The site on this target was marked by a phenylalanine, displayed on a strand where a binder could reach its aromatic face. The target was the HicB-like antitoxin of toxin-antitoxin system domain-containing protein from Secundilactobacillus malefermentans, and the binder was a nanobody. No experiment stands behind what follows: the structures were modelled, and every effect on binding was likewise computed.

Target sequence: MQNDMVSYPAVLTPLENDHFLISFPDIPGAFATAPCLSDAFSLAVDTLGSALLDRPNLPLPSDPPKNQFGPDGSLTILISVDLTHVA

Starting nanobody sequence: QVQLQESGGGLVQAGGSLRLSCAASGSTITDNIAGWYRQAPGKQRELVAHSERYGGPFYADSVKGRFTISRDNAKNTVYLQMNSLKPEDTAVYYCNAIQIGPDGSYDRYWGQGTQVTVSS

Folding the sequences together gives this model.
């Protein structure tokens, strides 16, 4: 069975108290907050999967920026999810 | 332009309860990250609780089990139910909304604050 892996850039933005905002620029409304960086990766995967299941169409993913670091101290990473194992 | 208006603060005896409200205009607050911060005299502002669509609610350790954040989408309002109040909960409580931009940037909006005073 062929994998239905999809990948989207996620932006991790520092907040107060060592929390991080997780957002997906290509998926309006797909955001969450994590209480620390180590939790942010798994929460990003869960957030992506949940947000994609809410939609009838998959948004077209953007390429990640060449510079992962934004001017606000944010970090952009690629998050992948296997759609065949989310249902 | 997002505007946030808190209400529900006041004076209460220890062990009592209050419910704070934060009404938003200019944006749908319940589609954003919304939360409550507090600042006691001589202390830094601290996060109390926040709520969001895909993550679970977060509570600071000092308020877990006593405070509950909730949303009313129809009223564009976020609530903080505060039970079993203690004198150390005395602070100005601020509503906060985070609006996320398309590039992952964010804007943060604050209300004017509402005073909560817990007497012994």
């Amino acid at each position: 069975m062929q994998n239905d892996m999809v990948s989207y850039p996620a932006v991790l933005t520092p907040l107060e108290n060592d929390h991080f905002l997780i957002s997906f620029p290509d998926i309006p409304g797909a955001f969450a907050t994590a209480p620390c960086l180590s939790d942010a990766f798994s929460l990003a995967v869960d957030t992506l999967g949940s947000a994609l299941l809410d939609r009838p169409n998959l948004p077209l993913p953007s390429d990640p920026p060449k510079n992962q670091f934004g001017p606000d101290g944010s970090l952009t990473i690629l998050i992948s999810v296997d759609l065949t194992h989310v249902a | 332009q997002v505007q946030l208006q808190e209400s529900g603060g006041g004076l209460v005896q220890a062990g009592g309860s209050l419910r704070l409200s934060c009404a938003a205009s200019g944006s749908t607050i319940t589609d954003n990250i919304a939360g409550w911060y507090r600042q006691a005299p001589g202390k830094q502002r601290e996060l109390v609780a926040h709520s969001e669509r895909y993550g679970g609610p977060f509570y600071a350790d000092s308020v877990k089990g006593r405070f509950t954040i909730s949303r009313d989408n129809a009223k564009n309002t976020v609530y903080l139910q505060m039970n079993s109040l203690k004198p150390e909960d005395t602070a100005v409580y601020y509503c906060n909304a985070i609006q996320i931009g398309p590039d992952g940037s964010y804007d943060r909006y604050w209300g004017q604050g509402t005073q909560v005073t817990v007497s012994s």

Residues were numbered sequentially along each chain, not by an antibody scheme. The phenylalanine was the target's F31. Around it lay strand residues T13, L15, H19, L21, A32 and T33, a helix carrying T47, S50, A51 and D54, and an acidic residue, E16. In the starting model, the binder's I33 (CDR1) and I100 (CDR3) lay against F31, while Y54 (CDR2) covered the helix and hydrogen-bonded to D54. E52 (CDR2) bonded to T33, F58 (CDR2) rested on H19 and P35, Y106 (CDR3) covered T13, L15 and L21, and R108 (CDR3) formed a salt bridge with E16. Each variant below was compared with the running best, which at first was this starting design.

The first variant combined Y54N in CDR2 with P102M in CDR3. Affinity after the two changes was predicted to stand below that of the running best, which was retained. Y54 had spanned A30, T47, S50 and A51 and bonded to D54, whereas P102 had only grazed P25. Neither new side chain was placed reliably. Asparagine is much smaller than tyrosine and has no ring, which may have cost contact with the helix, but the pair could not be separated.

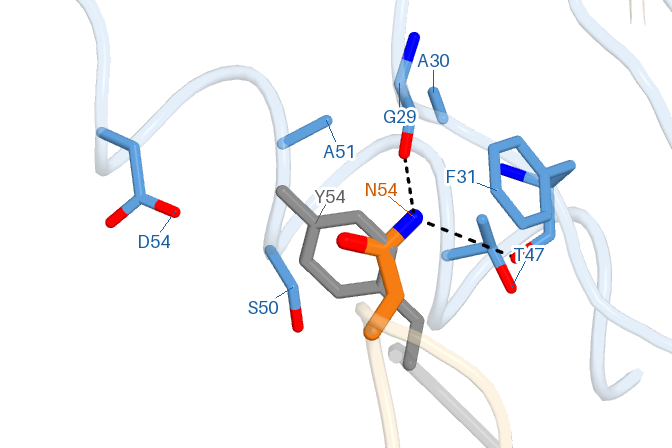
Close-up of Y54N in the binder, with the old side chain in gray, the new one in orange and target residues G29, A30, F31, T47, S50, A51 and D54 in blue. Throughout, dashed lines are the polar contacts of just the one model drawn; the description keeps to bonds found in a majority of the models.

The next variant carried F58Y, at the end of CDR2. When introduced into this binder, the change was predicted to have about no effect on binding, and it was not carried forward. F58 had touched H19 and P35; Y58 kept P35 but lost H19. The shared aromatic ring probably preserved most of what mattered here.

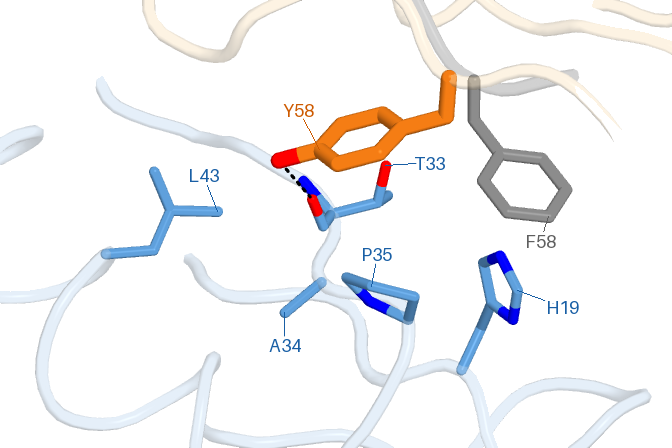
Close-up of F58Y in the binder, with target residues H19, T33, A34, P35 and L43.

H50S in CDR2 and I100V in CDR3 were then introduced together. The predicted annotation for the pair was affinity-enhancing, and both changes entered the running best. H50 had hydrogen-bonded to T33, while S50 made only slight contact with it. V100 kept the contacts of I100 with L21 and F31. The contacts did not explain the gain, and it could not be assigned to either change.

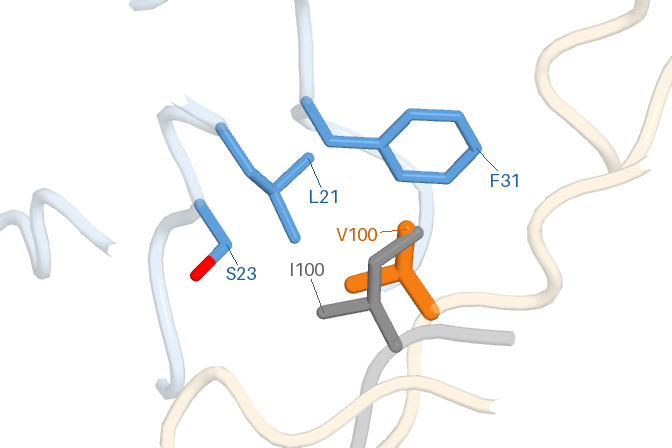
Close-up of I100V in the binder, with target residues L21, S23 and F31.

E52N altered the acidic residue of CDR2 that faced A32 and T33. The change was predicted to weaken binding, and E52 was kept. E52 had hydrogen-bonded to T33, including its backbone; N52 retained only the contact with A32. The whole pose also shifted: Y37 lost its hydrogen bond to E16 and F58 its contact with H19, while I33 gained A32, L47 gained P35 and the backbone of R45 bonded to N17. Asparagine is shorter and uncharged, which may explain the lost bonds to T33.

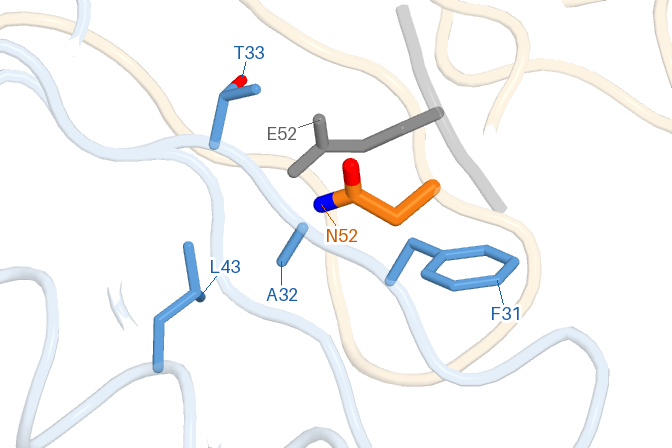
Close-up of E52N in the binder, with target residues F31, A32, T33 and L43.

Y54L and F58N changed two CDR2 positions at once. Affinity after this pair was predicted to stand far below that of the running best, so neither was adopted. Y54 had covered A30 and the helix residues T47, S50, A51 and D54, with a hydrogen bond to D54, and F58 had rested on H19 and P35. Neither replacement had a dependable modelled position. Both changes removed an aromatic ring, a plausible reason for the loss, though their shares remained unknown.

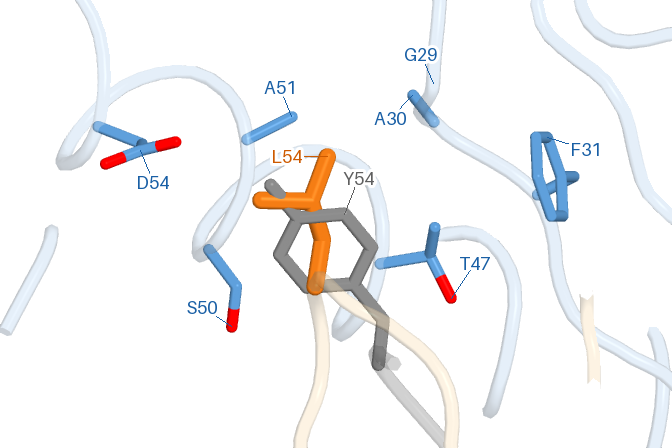
Close-up of Y54L in the binder, with target residues G29, A30, F31, T47, S50, A51 and D54.

N32L lay in CDR1, at the margin of F31. When introduced into this binder, it was predicted to improve binding, and L32 joined the running best. Both N32 and L32 only brushed F31, so the listed contacts accounted for little of the gain. A greasy side chain may simply have suited the neighbourhood of an aromatic residue better than a polar amide.

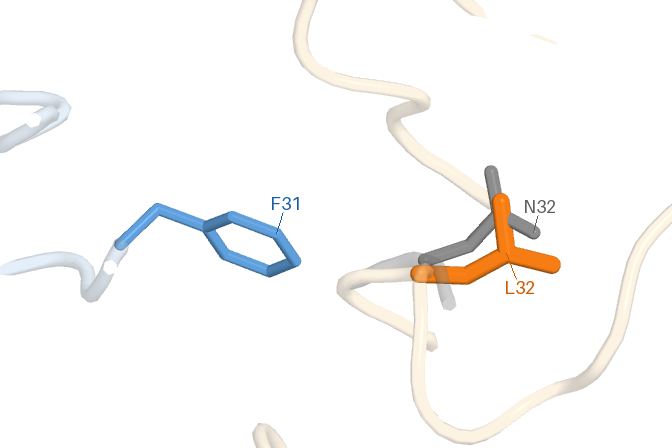
Close-up of N32L in the binder, with target residue F31.

L32V was next tried together with F58N. The predicted annotation for the pair was strongly affinity-reducing, and the running best stood. V32 still met F31 only lightly. N58 exchanged the contacts of F58 with H19 and P35 for a marginal one with T33, and Y37 lost its hydrogen bond to E16. The small polar amide probably filled the space beside H19 and P35 poorly, although L32V may also have contributed.

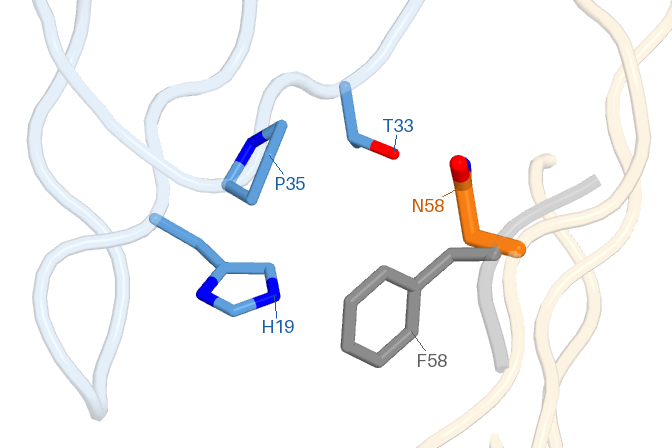
Close-up of F58N in the binder, with target residues H19, T33 and P35.

I33V in CDR1 was paired with V100P in CDR3. Together they were predicted to improve binding, and both were carried forward. V33 kept the contacts with F31 and T33, and P100 those with L21 and F31, while the neighbouring I98 gained L15. That extra nonpolar contact may have helped, but the variant did not show which change was responsible.

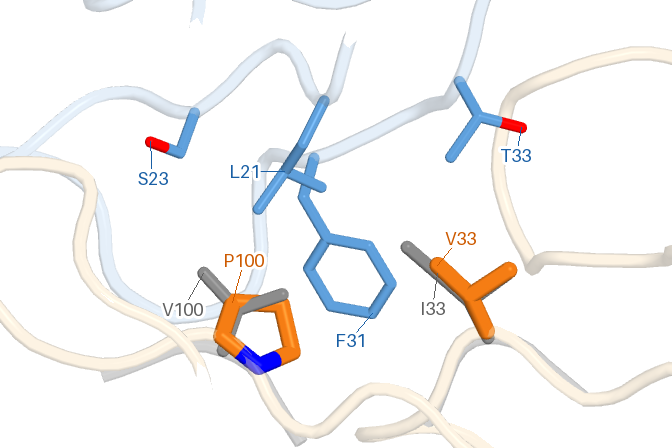
Close-up of I33V and V100P in the binder, with target residues L21, S23, F31 and T33.

V33I returned isoleucine to CDR1 while P100D put an acid in CDR3. Affinity after the two changes was predicted to stand far below that of the running best, and both were dropped. I33 added A32 to its contacts and L47 gained H19. D100, however, left L21 for G29, bonding to its backbone while still touching F31; contacts of I98 with L15 and Y54 with D54 disappeared, as did the bond from Y37 to E16. A charged group was probably a poor substitute for a nonpolar one beside L21.

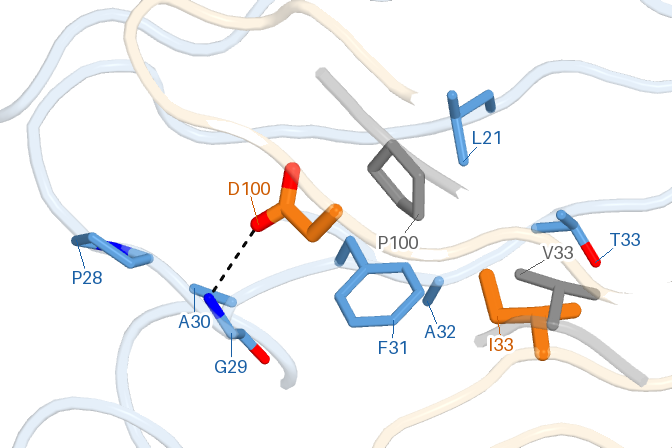
Close-up of V33I and P100D in the binder, with target residues L21, P28, G29, A30, F31, A32 and T33.

D31E in CDR1 accompanied Y54G in CDR2. When introduced into this binder, the pair was predicted to impair binding severely, and it was rejected. E31 grazed F31 as D31 had. G54 gave up the helix and the bond to D54 for slight contact with L43. R53 gained F31 and a hydrogen bond to the backbone of G29, but E52 lost A32 and its bond to the T33 backbone, and Y37 lost E16. Glycine has no side chain with which to replace tyrosine, the likelier source of the loss.

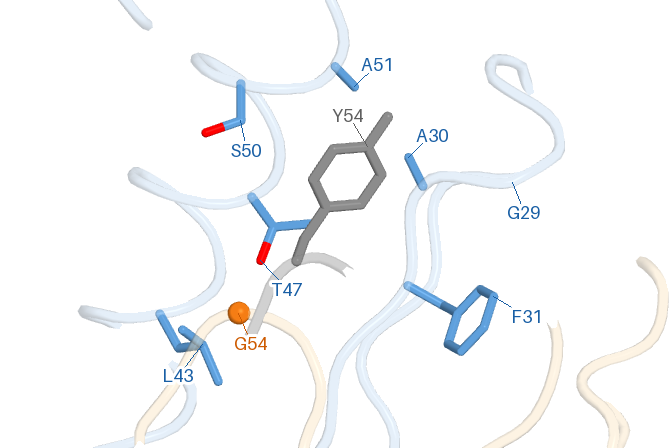
Close-up of Y54G in the binder, with target residues G29, A30, F31, L43, T47, S50 and A51.

L32Y in CDR1 was combined with R108Y in CDR3. The predicted annotation for the pair was strongly affinity-reducing, and the running best was unchanged. L32 had barely met F31, whereas R108 had formed a salt bridge with E16. Neither tyrosine was positioned with confidence. Tyrosine lacks the positive charge that E16 had faced, which may have mattered, but the effects were not separated.

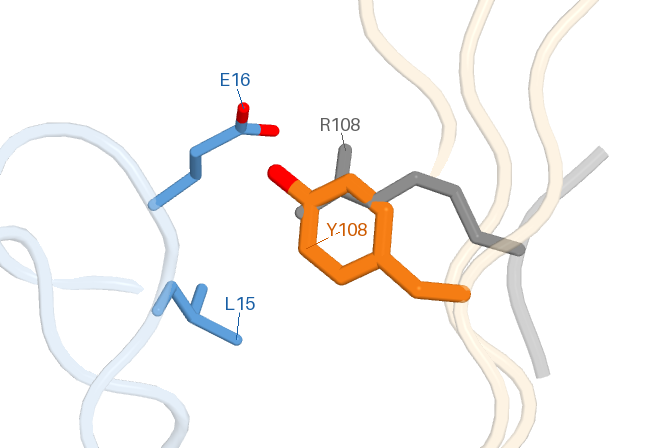
Close-up of R108Y in the binder, with target residues L15 and E16.

R53S in CDR2 and Y106R in CDR3 came next. The two changes were predicted to weaken binding greatly, and neither was kept. R53 had no lasting contact in the running best, while Y106 lay over T13, L15 and L21. The new side chains could not be placed reliably. Arginine's charge was probably ill suited to the leucines, though R53S could not be excluded as a contributor.

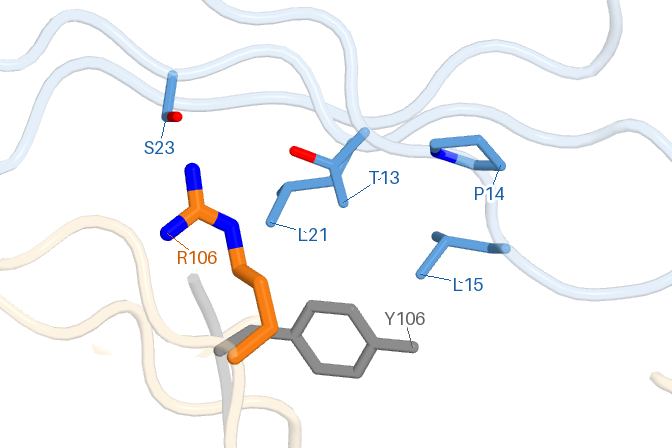
Close-up of Y106R in the binder, laid onto the earlier design's pose, with target residues T13, P14, L15, L21 and S23.

P100V and R108E altered two CDR3 positions. Affinity after both changes was predicted to stand far below that of the running best, which was again retained. V100 still touched L21 and F31, but E108 lost the salt bridge to E16 and only skimmed L15. The pose shifted, with Y54 gaining G29 but losing T47, I98 gaining L21, E52 losing a bond to T33 and Y37 its bond to E16. Like charges at E108 and E16 would be expected to repel, although P100V was not tested apart.

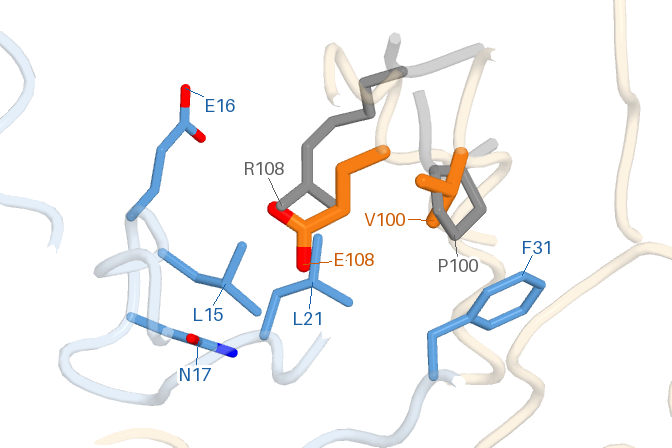
Close-up of P100V and R108E in the binder, with target residues L15, E16, N17, L21 and F31.

P100S tested this CDR3 position alone. When introduced into this binder, it was predicted to impair binding severely, and P100 stayed. S100 kept F31 but lost L21, which I98 now touched instead. The small, polar serine probably offered less nonpolar surface than proline, although so modest a change in contacts did not fully explain the size of the loss.

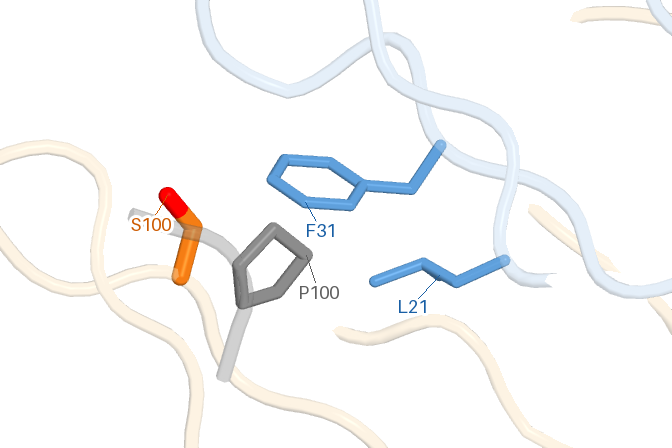
Close-up of P100S in the binder, with target residues L21 and F31.

Y54H in CDR2 was joined by I98W in CDR3. The predicted annotation for the pair was strongly affinity-reducing, and both were set aside. Y54 had covered A30 and the helix and bonded to D54; I98 had rested on L15. Neither H54 nor W98 had a trustworthy position. Histidine's smaller ring and tryptophan's greater bulk may both have fitted badly, and the loss could not be divided between them.

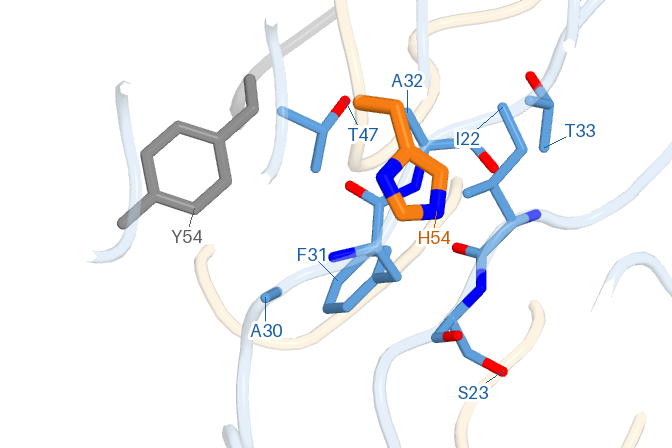
Close-up of Y54H in the binder, laid onto the earlier design's pose, with target residues I22, S23, A30, F31, A32, T33 and T47.

G55D in CDR2 was paired with R108I in CDR3. The two changes were predicted to weaken binding greatly, and the running best remained. G55 had lain lightly against A32 and L43, and R108 had held E16 through its salt bridge. Neither replacement was confidently modelled. Isoleucine cannot supply the charge lost at position 108, but G55D may also have done harm.

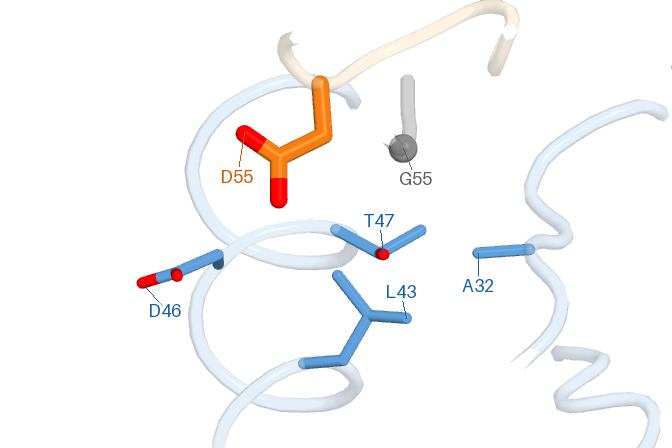
Close-up of G55D in the binder, with target residues A32, L43, D46 and T47.

Y54V then changed the central CDR2 tyrosine on its own. Affinity after Y54V was predicted to stand far below that of the running best, and Y54 was kept. V54 touched L43, D46 and T47 but lost A30, S50, A51 and D54, including the hydrogen bond. R53 gained F31 and a bond to the backbone of G29, evidently without compensating. Valine is smaller and nonpolar, so it could replace neither the breadth nor the polar contact of tyrosine.

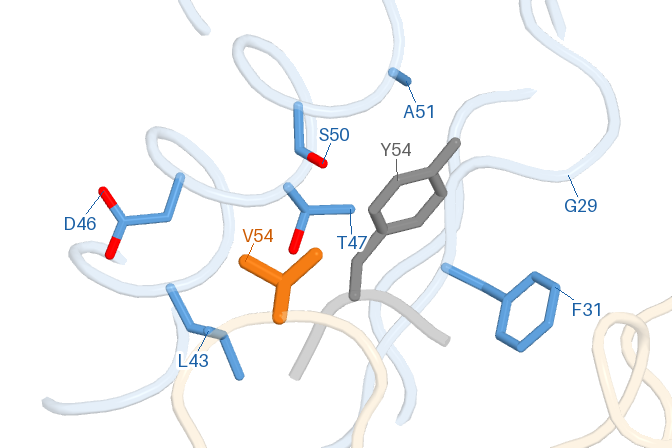
Close-up of Y54V in the binder, with target residues G29, F31, L43, D46, T47, S50 and A51.

F58Y was tried again, now in the improved background. When introduced into this binder, it was predicted to have about no effect on binding, and F58 was retained. Y58 kept the contacts with both H19 and P35. The aromatic ring common to both residues again offered a simple explanation.

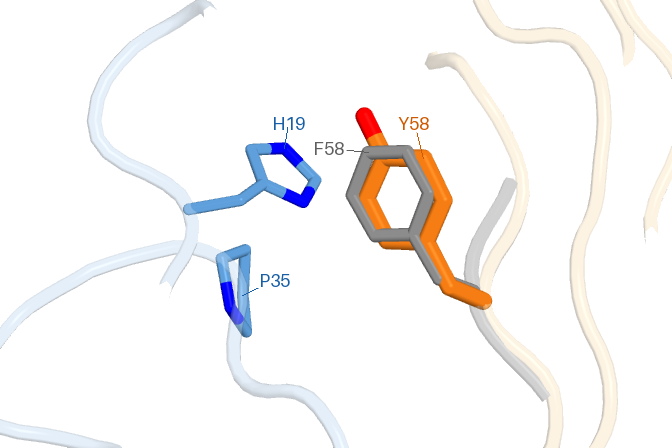
Close-up of F58Y in the binder, with target residues H19 and P35.

E52Y and G55L placed two larger side chains in CDR2. The predicted annotation for the pair was strongly affinity-reducing, and neither was adopted. E52 had touched F31, A32 and T33 and hydrogen-bonded to T33, while G55 had only skirted A32 and L43. Neither new residue had a dependable position. Tyrosine lacks the acid of E52, and leucine adds bulk where there had been none; either could have contributed.

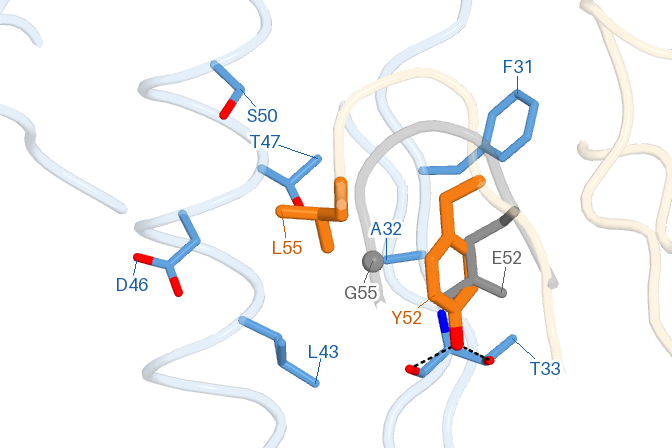
Close-up of E52Y and G55L in the binder, with target residues F31, A32, T33, L43, D46, T47 and S50.

The overall best was therefore the design carrying N32L, I33V, H50S and I100P, the last reached by way of valine. It was predicted to bind far better than the starting nanobody.

Final nanobody sequence: QVQLQESGGGLVQAGGSLRLSCAASGSTITDLVAGWYRQAPGKQRELVASSERYGGPFYADSVKGRFTISRDNAKNTVYLQMNSLKPEDTAVYYCNAIQPGPDGSYDRYWGQGTQVTVSS

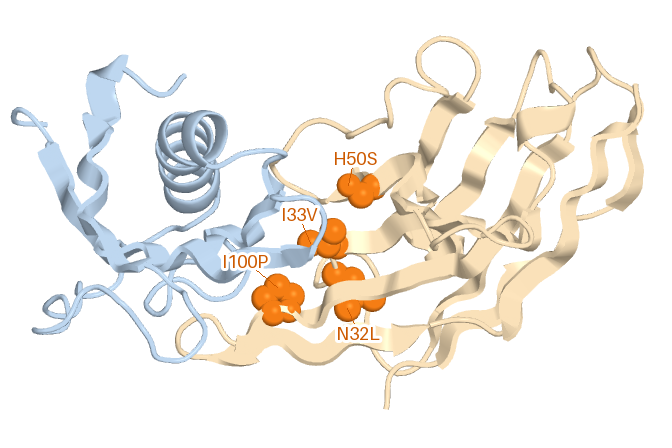
The whole final complex, with the target in pale blue, the binder in pale orange and the side chains that differ from the start as orange spheres.

Taken together, the predictions favored a binder that covered the F31 strand and the neighbouring helix while answering the charge of E16. Position 54 called for tyrosine: valine alone was far worse, and asparagine, leucine, glycine and histidine all appeared in losing pairs. Position 52 favored glutamate, bonded to T33; asparagine alone was worse, and tyrosine failed in company with G55L. Position 58 accepted phenylalanine or tyrosine about equally, whereas asparagine appeared only in pairs that lost heavily.

In CDR3, position 100 favored a compact nonpolar residue against L21 and F31. Serine alone was far worse than proline, and aspartate fell in a pair; proline's advantage over valine was not isolated. Position 108 appeared to need arginine opposite E16, since tyrosine, glutamate and isoleucine all fell, though always beside another change. Y106, over T13, L15 and L21, and I98, near L15, were also best left as they were, with the same reservation.

In CDR1, leucine was favored over asparagine at position 32, while the choice between valine and isoleucine at position 33 remained open, as did the separate value of H50S. The predictions advised against shrinking Y54, placing polar or acidic groups beside L21, removing the positive charge facing E16 and, more tentatively, adding a side chain at G55.